# Mutations in a minibinder against Paenibacillus alba alkyl hydroperoxide reductase

## The starting design

The starting design was a 64-residue minibinder modelled against alkyl hydroperoxide reductase from Paenibacillus alba. All structures and changes in binding described here came from a computational model that assessed predicted interfaces, and none was measured.

Target sequence: MKSQLIKDTGPEKGEEILTQTFRSYDGNDIELNFASNGATLICLSLYCSHCVDLLPQISVIREQSGLEVYLFIDGDKEDLVELSEYFQWDFSLILLSIDQMFSCFQVSHHPFVIVVDGYGIVKSKGIIYNAEDFIKLTQMTEVV

Starting binder sequence: QFEEIFRRFRPFFPDPEDLYRFFRFIYRRLYYRRAGRGRNRRIFEYYRYRFEAAEEYLRRFRRQ

Predicted starting complex, target first:
Amino acid sequence: MKSQLIKDTGPEKGEEILTQTFRSYDGNDIELNFASNGATLICLSLYCSHCVDLLPQISVIREQSGLEVYLFIDGDKEDLVELSEYFQWDFSLILLSIDQMFSCFQVSHHPFVIVVDGYGIVKSKGIIYNAEDFIKLTQMTEVV
Amino acid sequence: QFEEIFRRFRPFFPDPEDLYRFFRFIYRRLYYRRAGRGRNRRIFEYYRYRFEAAEEYLRRFRRQ
Repeated sequence: MKSQLIKDTGPEKGEEILTQTFRSYDGNDIELNFASNGATLICLSLYCSHCVDLLPQISVIREQSGLEVYLFIDGDKEDLVELSEYFQWDFSLILLSIDQMFSCFQVSHHPFVIVVDGYGIVKSKGIIYNAEDFIKLTQMTEVV
Repeated sequence: QFEEIFRRFRPFFPDPEDLYRFFRFIYRRLYYRRAGRGRNRRIFEYYRYRFEAAEEYLRRFRRQ
């Protein structure tokens, strides 16, 4: 298996992210909803220190962008319960494995962010390590 | 050590004690549940060092 060095990751800018349903970490159905003005999809792994370092900044990213957040985490259900309790997150939190992140979103690098508009069209995507990186990522979308 | 880490987190944790509490939460949660074994060992050790660095830094300023 010698093809693991993939340069492209995540969906292409301009690609549509289709509405789909996920199982929330607590067992409820979550449907992706972009109708208000888009969303930020964030893919993390708890086995990646950069991802764990980003955890306290997710609420800041949400507040700075004004977009709803869908947070996908590779880890254990019990970890997500404890994280949600610690941070008091009120946005969607979904347990999703690394393989599922690749199947659903073509994401293979973490921490990874996808910003979509109200039609689900990818406006920005890429790796971030902090909220400042997120701001830079979204500013690059405006310079087309 | 800790000063460099704190500088990177300062916009989000302006009080170093809050950053210490975050590192403590991560370290204790991951270590306690998994005993720092298997594929989680590296990240447990990473946050153990951060927790210990923060503790030492705060001890110096609080005259513990």

The binder set three helices against the target. From helix 1 and the following loop, F9 lay against target D53, F12 against target Q57, V60 and A131, and F13 against target P56. In helix 2, F22 covered target V52, P56 and F87, I26 also met V52, and F25 rested on target E82, L83 and Y86. Binder R29 formed a salt bridge with target E82, and R34, in the next loop, paired with target D76 and D79.

In helix 3, R39, N40 and I43 surrounded target Y47, with I43 extending to target S49 and V52. Binder Y46 and Y47 hydrogen-bonded to target D53, and binder R50 formed a salt bridge with it. All mutations below are in the binder, and each design was made from, and compared with, the best design so far.

## Design 1: F22N/I43E

F22N/I43E was predicted to bind far worse than the starting design. F22 had covered the nonpolar surface of target V52, P56 and F87, while I43 had sat against target Y47, S49 and V52. The mutant could not be placed reliably on the target, so its contacts were unknown. Putting an amide and a charge on this largely hydrophobic surface was probably costly, although their separate effects were unresolved.

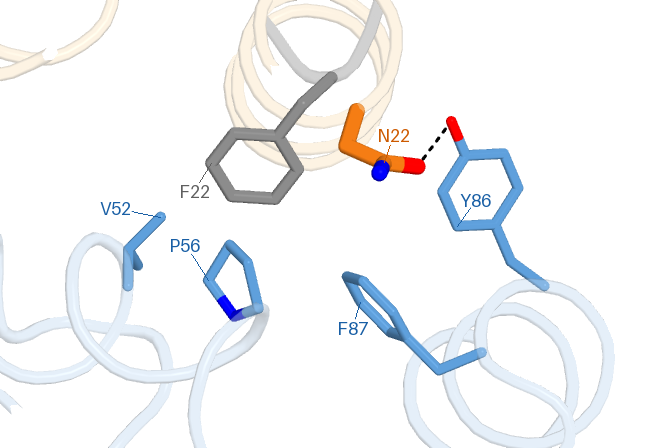
F22N near target V52, P56, Y86 and F87, with the old side chain in gray, the new one in orange and target residues in blue. Each close-up shows one of several predicted models, with close polar atoms joined by dashes; a bond that most other predictions lack is treated as absent in the text.

## Design 2: F12V/R33H/R50F

The combination F12V/R33H/R50F was predicted to be harmful. Beforehand, F12 had reached target Q57, V60 and A131, R33 had only grazed target E82, and R50 had paired with target D53. No dependable binding mode emerged for the mutant. Valine may have been too short to replace the phenylalanine, but the loss could not be assigned to any one mutation.

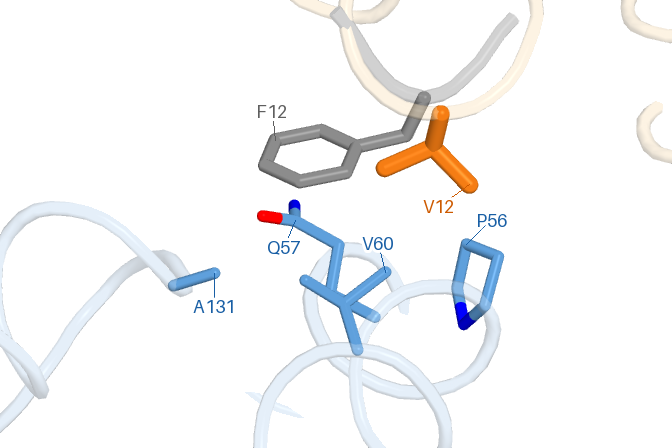
F12V with target P56, Q57, V60 and A131.

## Design 3: R33L/Y47L/R50D

With R33L/Y47L/R50D, the binder was predicted to bind much worse. Binder Y47 had leaned on target V52 and hydrogen-bonded to the backbone of target S49 and D53, as well as to the D53 side chain. Leucine has no hydroxyl for such bonds, and aspartate at position 50 would bring a like charge near target D53. Either could have contributed, as could the lost charge of R33, but the mutant's placement was too uncertain to tell.

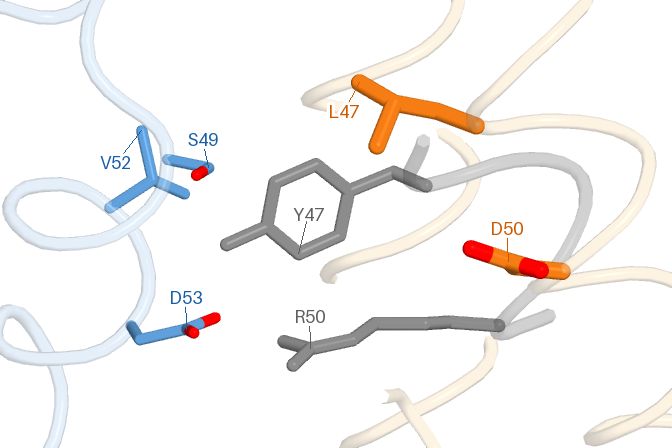
Y47L and R50D near target S49, V52 and D53, with the variant laid onto the earlier design's pose.

## Design 4: F9L

F9L was predicted to be harmless but brought no gain. Leucine lay against target D53 as phenylalanine had, suggesting that this helix 1 contact did not require an aromatic ring. The starting design remained the best design so far.

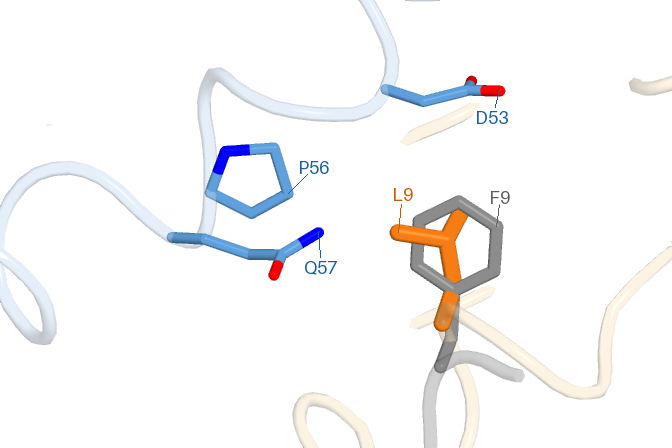
F9L beside target D53, P56 and Q57.

## Design 5: F25W/R39Q

The F25W/R39Q mutant was predicted to bind worse. F25 had fitted against E82, L83 and Y86 on a target helix, and R39 against the ring of target Y47. The model did not settle on a position for the mutant. Tryptophan may have been too bulky, or glutamine too short and uncharged to replace arginine at an acidic surface.

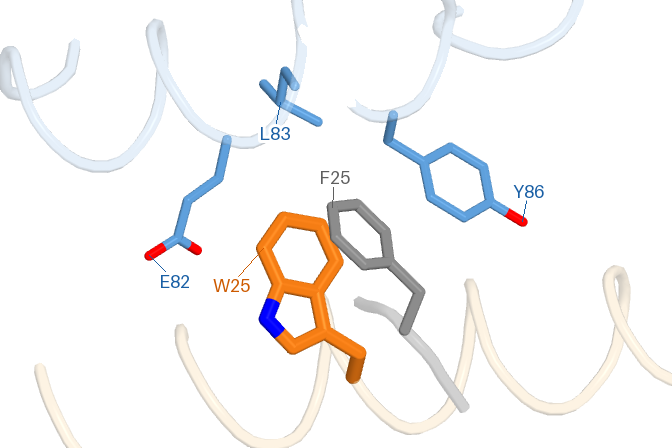
F25W with target E82, L83 and Y86.

## Design 6: N40D/Y46F

N40D/Y46F was predicted to be very harmful. N40 had contacted target Y47, and binder Y46 had touched target S49 while hydrogen-bonding to target D53. The new contacts could not be established. Both changes were small in shape, but one removed a hydroxyl and the other added a negative charge facing an aspartate-rich target. That charge was a plausible, untested cause of the loss.

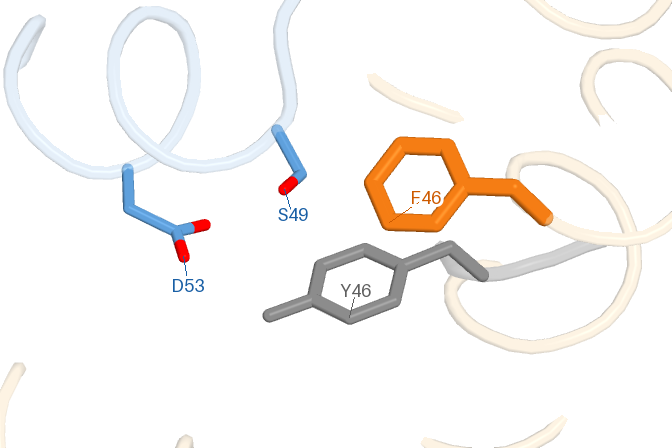
Y46F near target S49 and D53.

## Design 7: F12M/N40Y

F12M/N40Y was predicted to bind better than the starting design. M12 kept the contacts with target Q57 and V60 and met target P56 instead of A131, while Y40 took over the contact with target Y47. Flexible methionine may have followed the target helix more closely, and tyrosine offered a broader face to the target's aromatic ring. Neither was tested alone, and both were carried forward in the new best design so far.

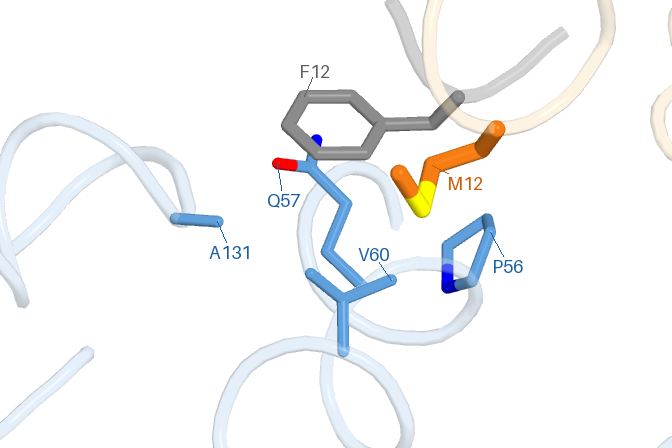
F12M among target P56, Q57, V60 and A131.

## Design 8: R8H/F9N/F22I

The triple mutant R8H/F9N/F22I was predicted to bind far worse. In the best design so far, R8 formed a salt bridge with target D53 and F9 lay against the same residue. F22 contacted target P56 and F87 and made a backbone hydrogen bond with target Y86. The mutant had no trustworthy docked arrangement. As in design 1, a large loss accompanied replacement of F22, which suggested a role for its ring, though other mutations were present both times.

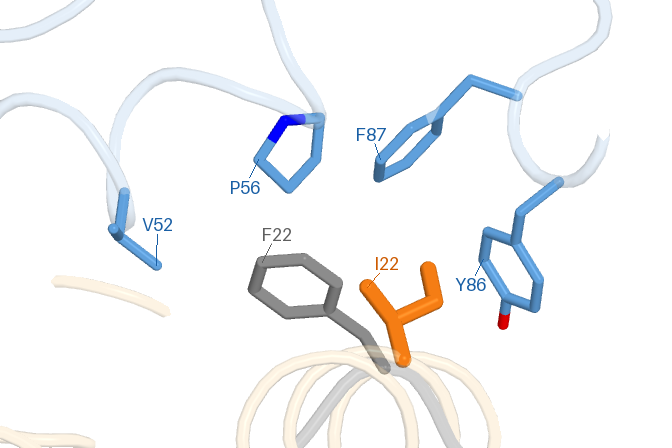
F22I with target V52, P56, Y86 and F87.

## Design 9: R34K

On its own, R34K was predicted to be helpful. Lysine preserved the salt bridges from the binder loop to target D76 and D79, and binder Y40 gained a hydrogen bond to target D76. The smaller charged group may have left room for the tyrosine to approach while still complementing the acidic patch. K34 was retained.

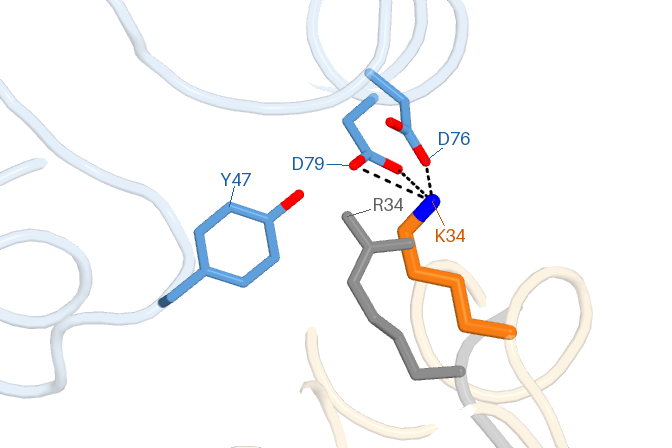
R34K with target Y47, D76 and D79.

## Design 10: L30I

L30I was predicted to bind about as well as design 9. Leucine in helix 2 had touched only target D79, whereas isoleucine also reached target E82 and L83. Elsewhere, binder I43 gained contacts with target Y47 and C48, and binder Y46 hydrogen-bonded to target D53. These additions gave no clear predicted benefit, and design 9 stayed the best design so far.

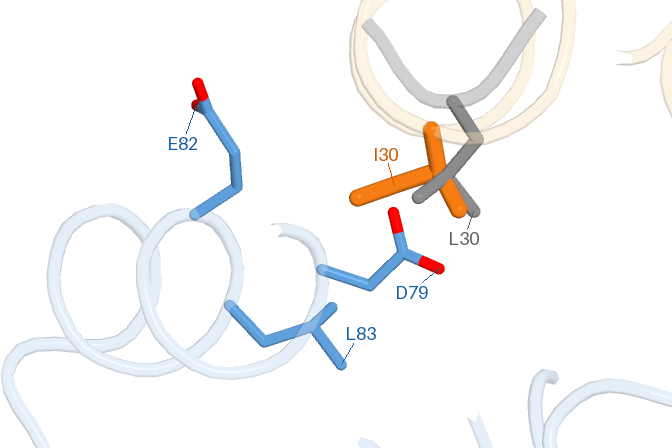
L30I against target D79, E82 and L83.

## Design 11: L30I/I43N/Y46L

Together, L30I/I43N/Y46L were predicted to bind better. I30 again spread across target D79, E82 and L83. N43 kept the contact with target S49 and added hydrogen bonds to the backbone of target L46 and S49, while binder L46 only brushed S49, where the tyrosine had rested. The hydrogen bonds from binder Y40 to target D76 and from binder Y47 to the target D53 backbone were lost.

Since L30I alone had been neutral, the gain probably involved the helix 3 mutations. A neutral amide can pair with exposed backbone in ways isoleucine cannot, making N43 a plausible contributor, though it was not isolated. All three mutations were kept.

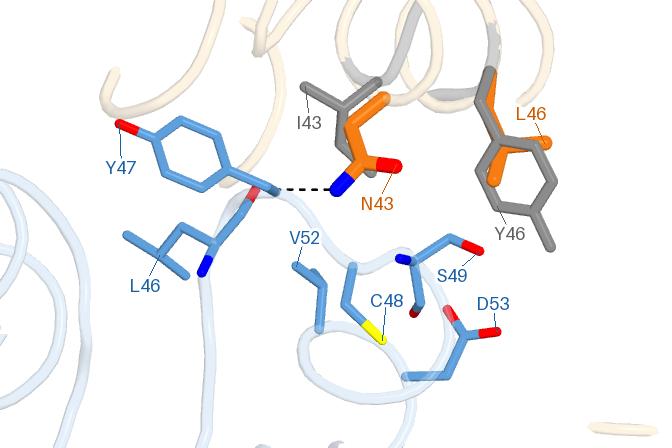
I43N and Y46L along target L46, Y47, C48, S49, V52 and D53.

## Design 12: F9M/R37N

F9M/R37N made little difference to predicted binding. M9 maintained the contact with target D53, as leucine had in design 4. N37 gave up the salt bridge to target D76 and found no lasting partner, but binder K34 may have been enough for that aspartate. Other changes were mixed, including a gained contact between binder F22 and target V52 and a lost hydrogen bond between binder Y40 and target Y47. Neither mutation was adopted.

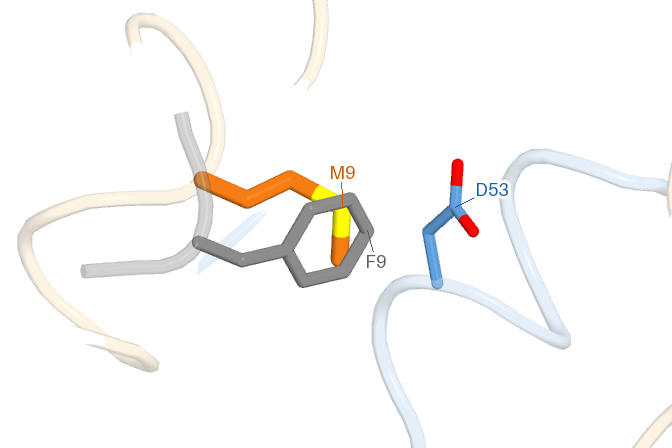
F9M next to target D53.

## Design 13: P11R/R50F

P11R/R50F was predicted to bind better than design 11. Position 11 had no persistent target contact before or after, and F50 lost the salt bridge to target D53 without forming a replacement. The gains lay elsewhere: binder F9 and F22 reached target V52, and binder Y31 met target L46. Binder M12 left target V60, and the hydrogen bonds from binder F22 to target Y86 and from binder Y40 to target Y47 disappeared.

The binder may have settled more closely onto the hydrophobic surface, and removing a proline may have steadied helix 1. Both mutations were carried forward. The result also suggested that R50F had not by itself caused the loss in design 2.

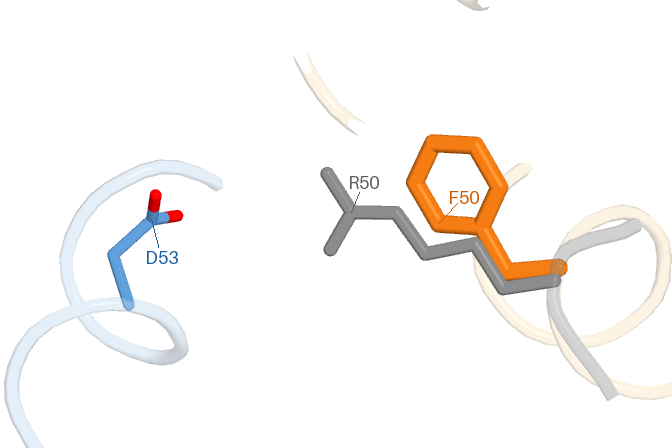
R50F near target D53.

## Design 14: E45L/Y49R

E45L/Y49R was predicted to be neutral. Neither helix 3 position engaged the target consistently, with either the old or the new side chain. The more positive charge was probably too far from the acidic surface to matter, and design 13 remained the best design so far.

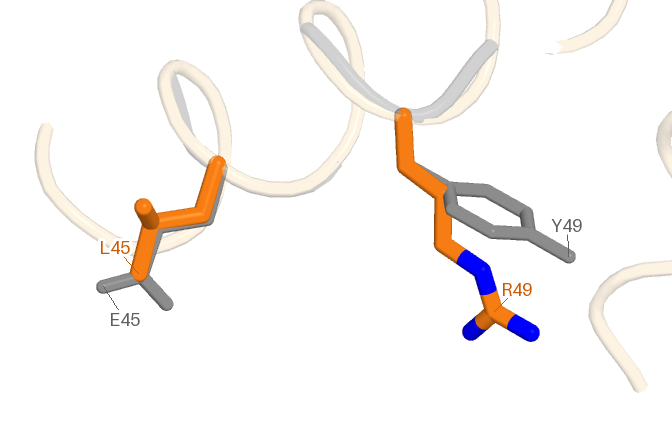
E45L and Y49R, with no target residue close enough to be drawn.

## Design 15: E45L

E45L alone was likewise predicted to leave binding about the same. Leucine, like glutamate, stayed clear of the target, and the only addition was a contact between binder M12 and target D53. The mutation was not kept.

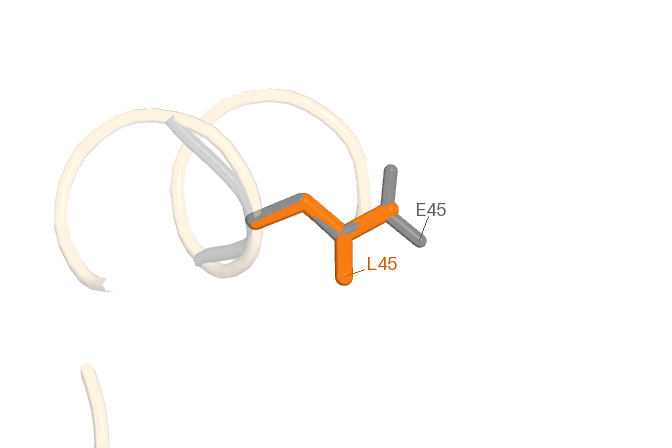
E45L, with no target residue within drawing range.

## Design 16: D18Q/F50R

The D18Q/F50R pair was predicted to be harmful. Position 18 in helix 2 made no stable target contact with either residue. R50 regained its salt bridge with target D53, binder Y47 hydrogen-bonded to that aspartate, and binder I30 reached target E82. However, binder R8 lost its own bridge to D53, and binder F9 and F22 came away from target V52. The restored polar contacts may have come at the expense of hydrophobic packing.

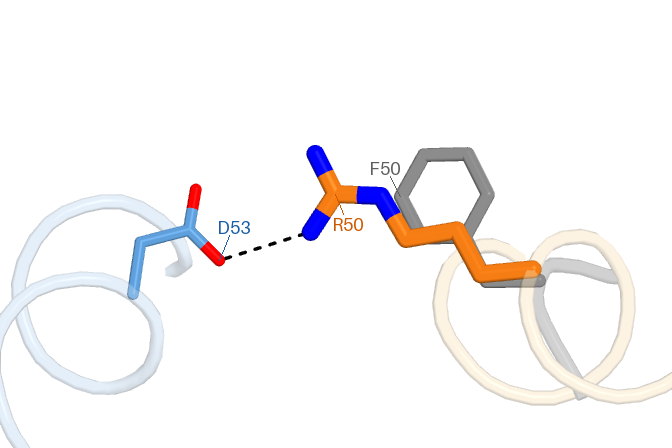
F50R beside target D53.

## Design 17: R42E/E45L/F50R

R42E/E45L/F50R was also predicted to bind worse. Positions 42 and 45 remained out of steady reach of the target, while R50 and binder Y47 again engaged target D53. Binder R11 gained a salt bridge with target E132, and binder R39 exchanged its bridge to target D74 for a hydrogen bond to target Y47. The contacts of binder F9 with target V52 and binder Y31 with target L46 were lost. With E45L neutral alone, suspicion fell on F50R, which design 16 shared, although R42E could have contributed.

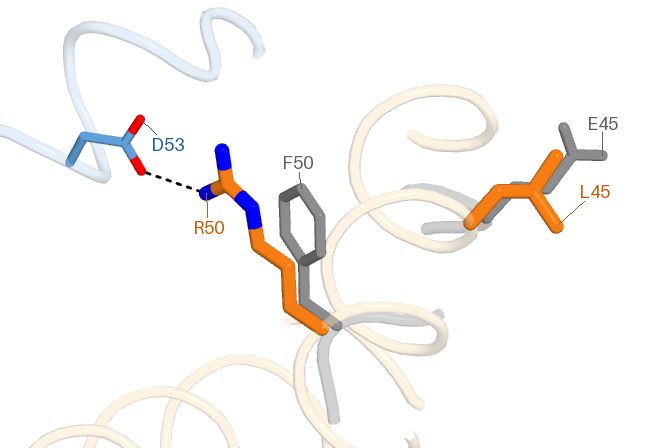
F50R and E45L, shown with target D53.

## Design 18: R28L

R28L was predicted to be harmless, with no clear improvement. Neither side chain at this helix 2 position held a contact with the target, which probably explained the tolerance. Binder M12 picked up a contact with target D53, but design 13 remained the best design so far.

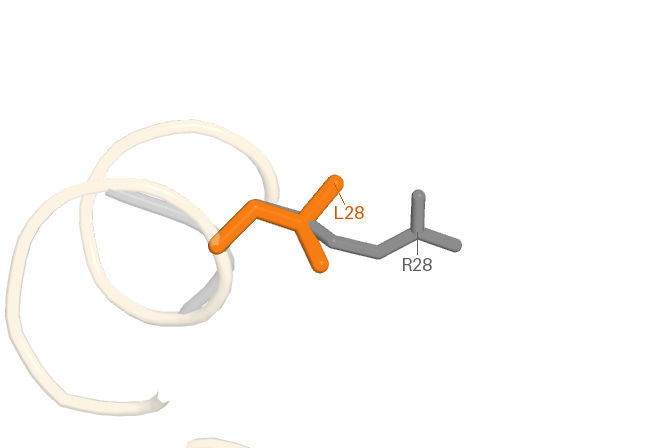
R28L, with no target residue near enough to appear.

## Design 19: F50R

The single reversion F50R was predicted to bind worse. Once more R50 paired with target D53 and binder Y47 hydrogen-bonded to it, and binder I30 reached target E82. Meanwhile binder F9 lost target V52, binder Y31 lost target L46, and binder R33 lost its salt bridge with target D79.

This design isolated position 50, where phenylalanine was favored despite having no steady target contact. All three reversions broke the contact between binder F9 and target V52, suggesting that the R50 salt bridge held the binder in a less favorable position. F50 was retained.

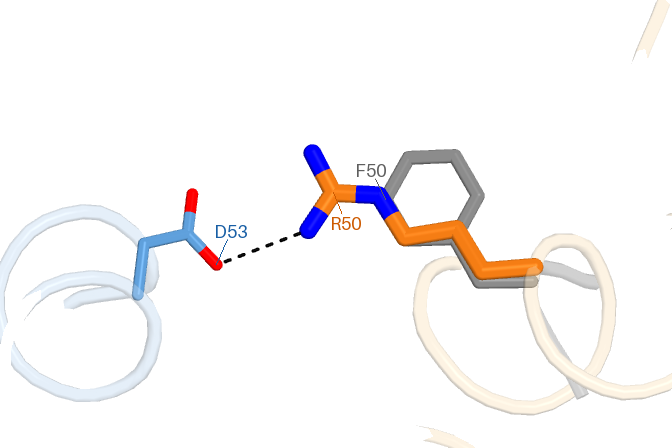
The single mutation F50R with target D53.

## The final design

Design 13 was the best overall. It carried P11R/F12M/L30I/R34K/N40Y/I43N/Y46L/R50F and was predicted to bind far better than the starting design, with a confidently modelled interface.

Final binder sequence: QFEEIFRRFRRMFPDPEDLYRFFRFIYRRIYYRKAGRGRYRRNFELYRYFFEAAEEYLRRFRRQ

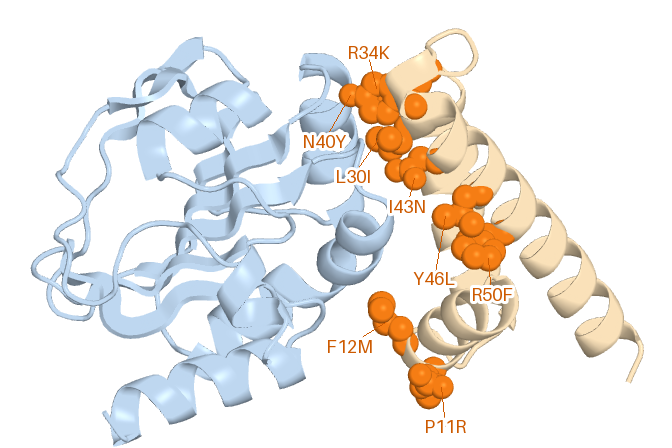
The final complex, with the target in pale blue, the binder in pale orange and side chains that differ from the start as orange spheres.

## What the predictions favor at this target

The predictions favored hydrophobic coverage centered on target V52 and P56. Binder F9, F22, I26, Y31 and Y47 converged on V52, M12, F13 and F22 covered P56, and F25 and I30 met the helix bearing target L83 and Y86. Position 9 accepted leucine or methionine in earlier designs, and methionine suited position 12. Replacements of binder F22, F25 or Y47 appeared only in designs predicted to bind worse, so keeping those rings is the cautious choice, although none was tested alone.

Along the target's acidic edge, the favored design supplied positive side chains: binder R8 for D53, R29 for E82, R33 and K34 for D79, K34 and R37 for D76, and R39 for D74. Lysine was preferred to arginine at position 34, while R37 appeared dispensable. From target L46 to S49, the favored arrangement combined aromatic packing by binder Y31 and Y40 with hydrogen bonds to the target backbone from binder Y31, N43 and Y47.

The predictions argued against arginine at binder position 50, even though it formed a salt bridge. Less directly, they argued against acidic residues at positions 40, 43 and 50 and against asparagine at positions 9 and 22. Changes at the noncontacting positions 28, 45 and 49 offered no predicted gain. Overall, the predictions favored polar contacts that left the hydrophobic packing around target V52 intact.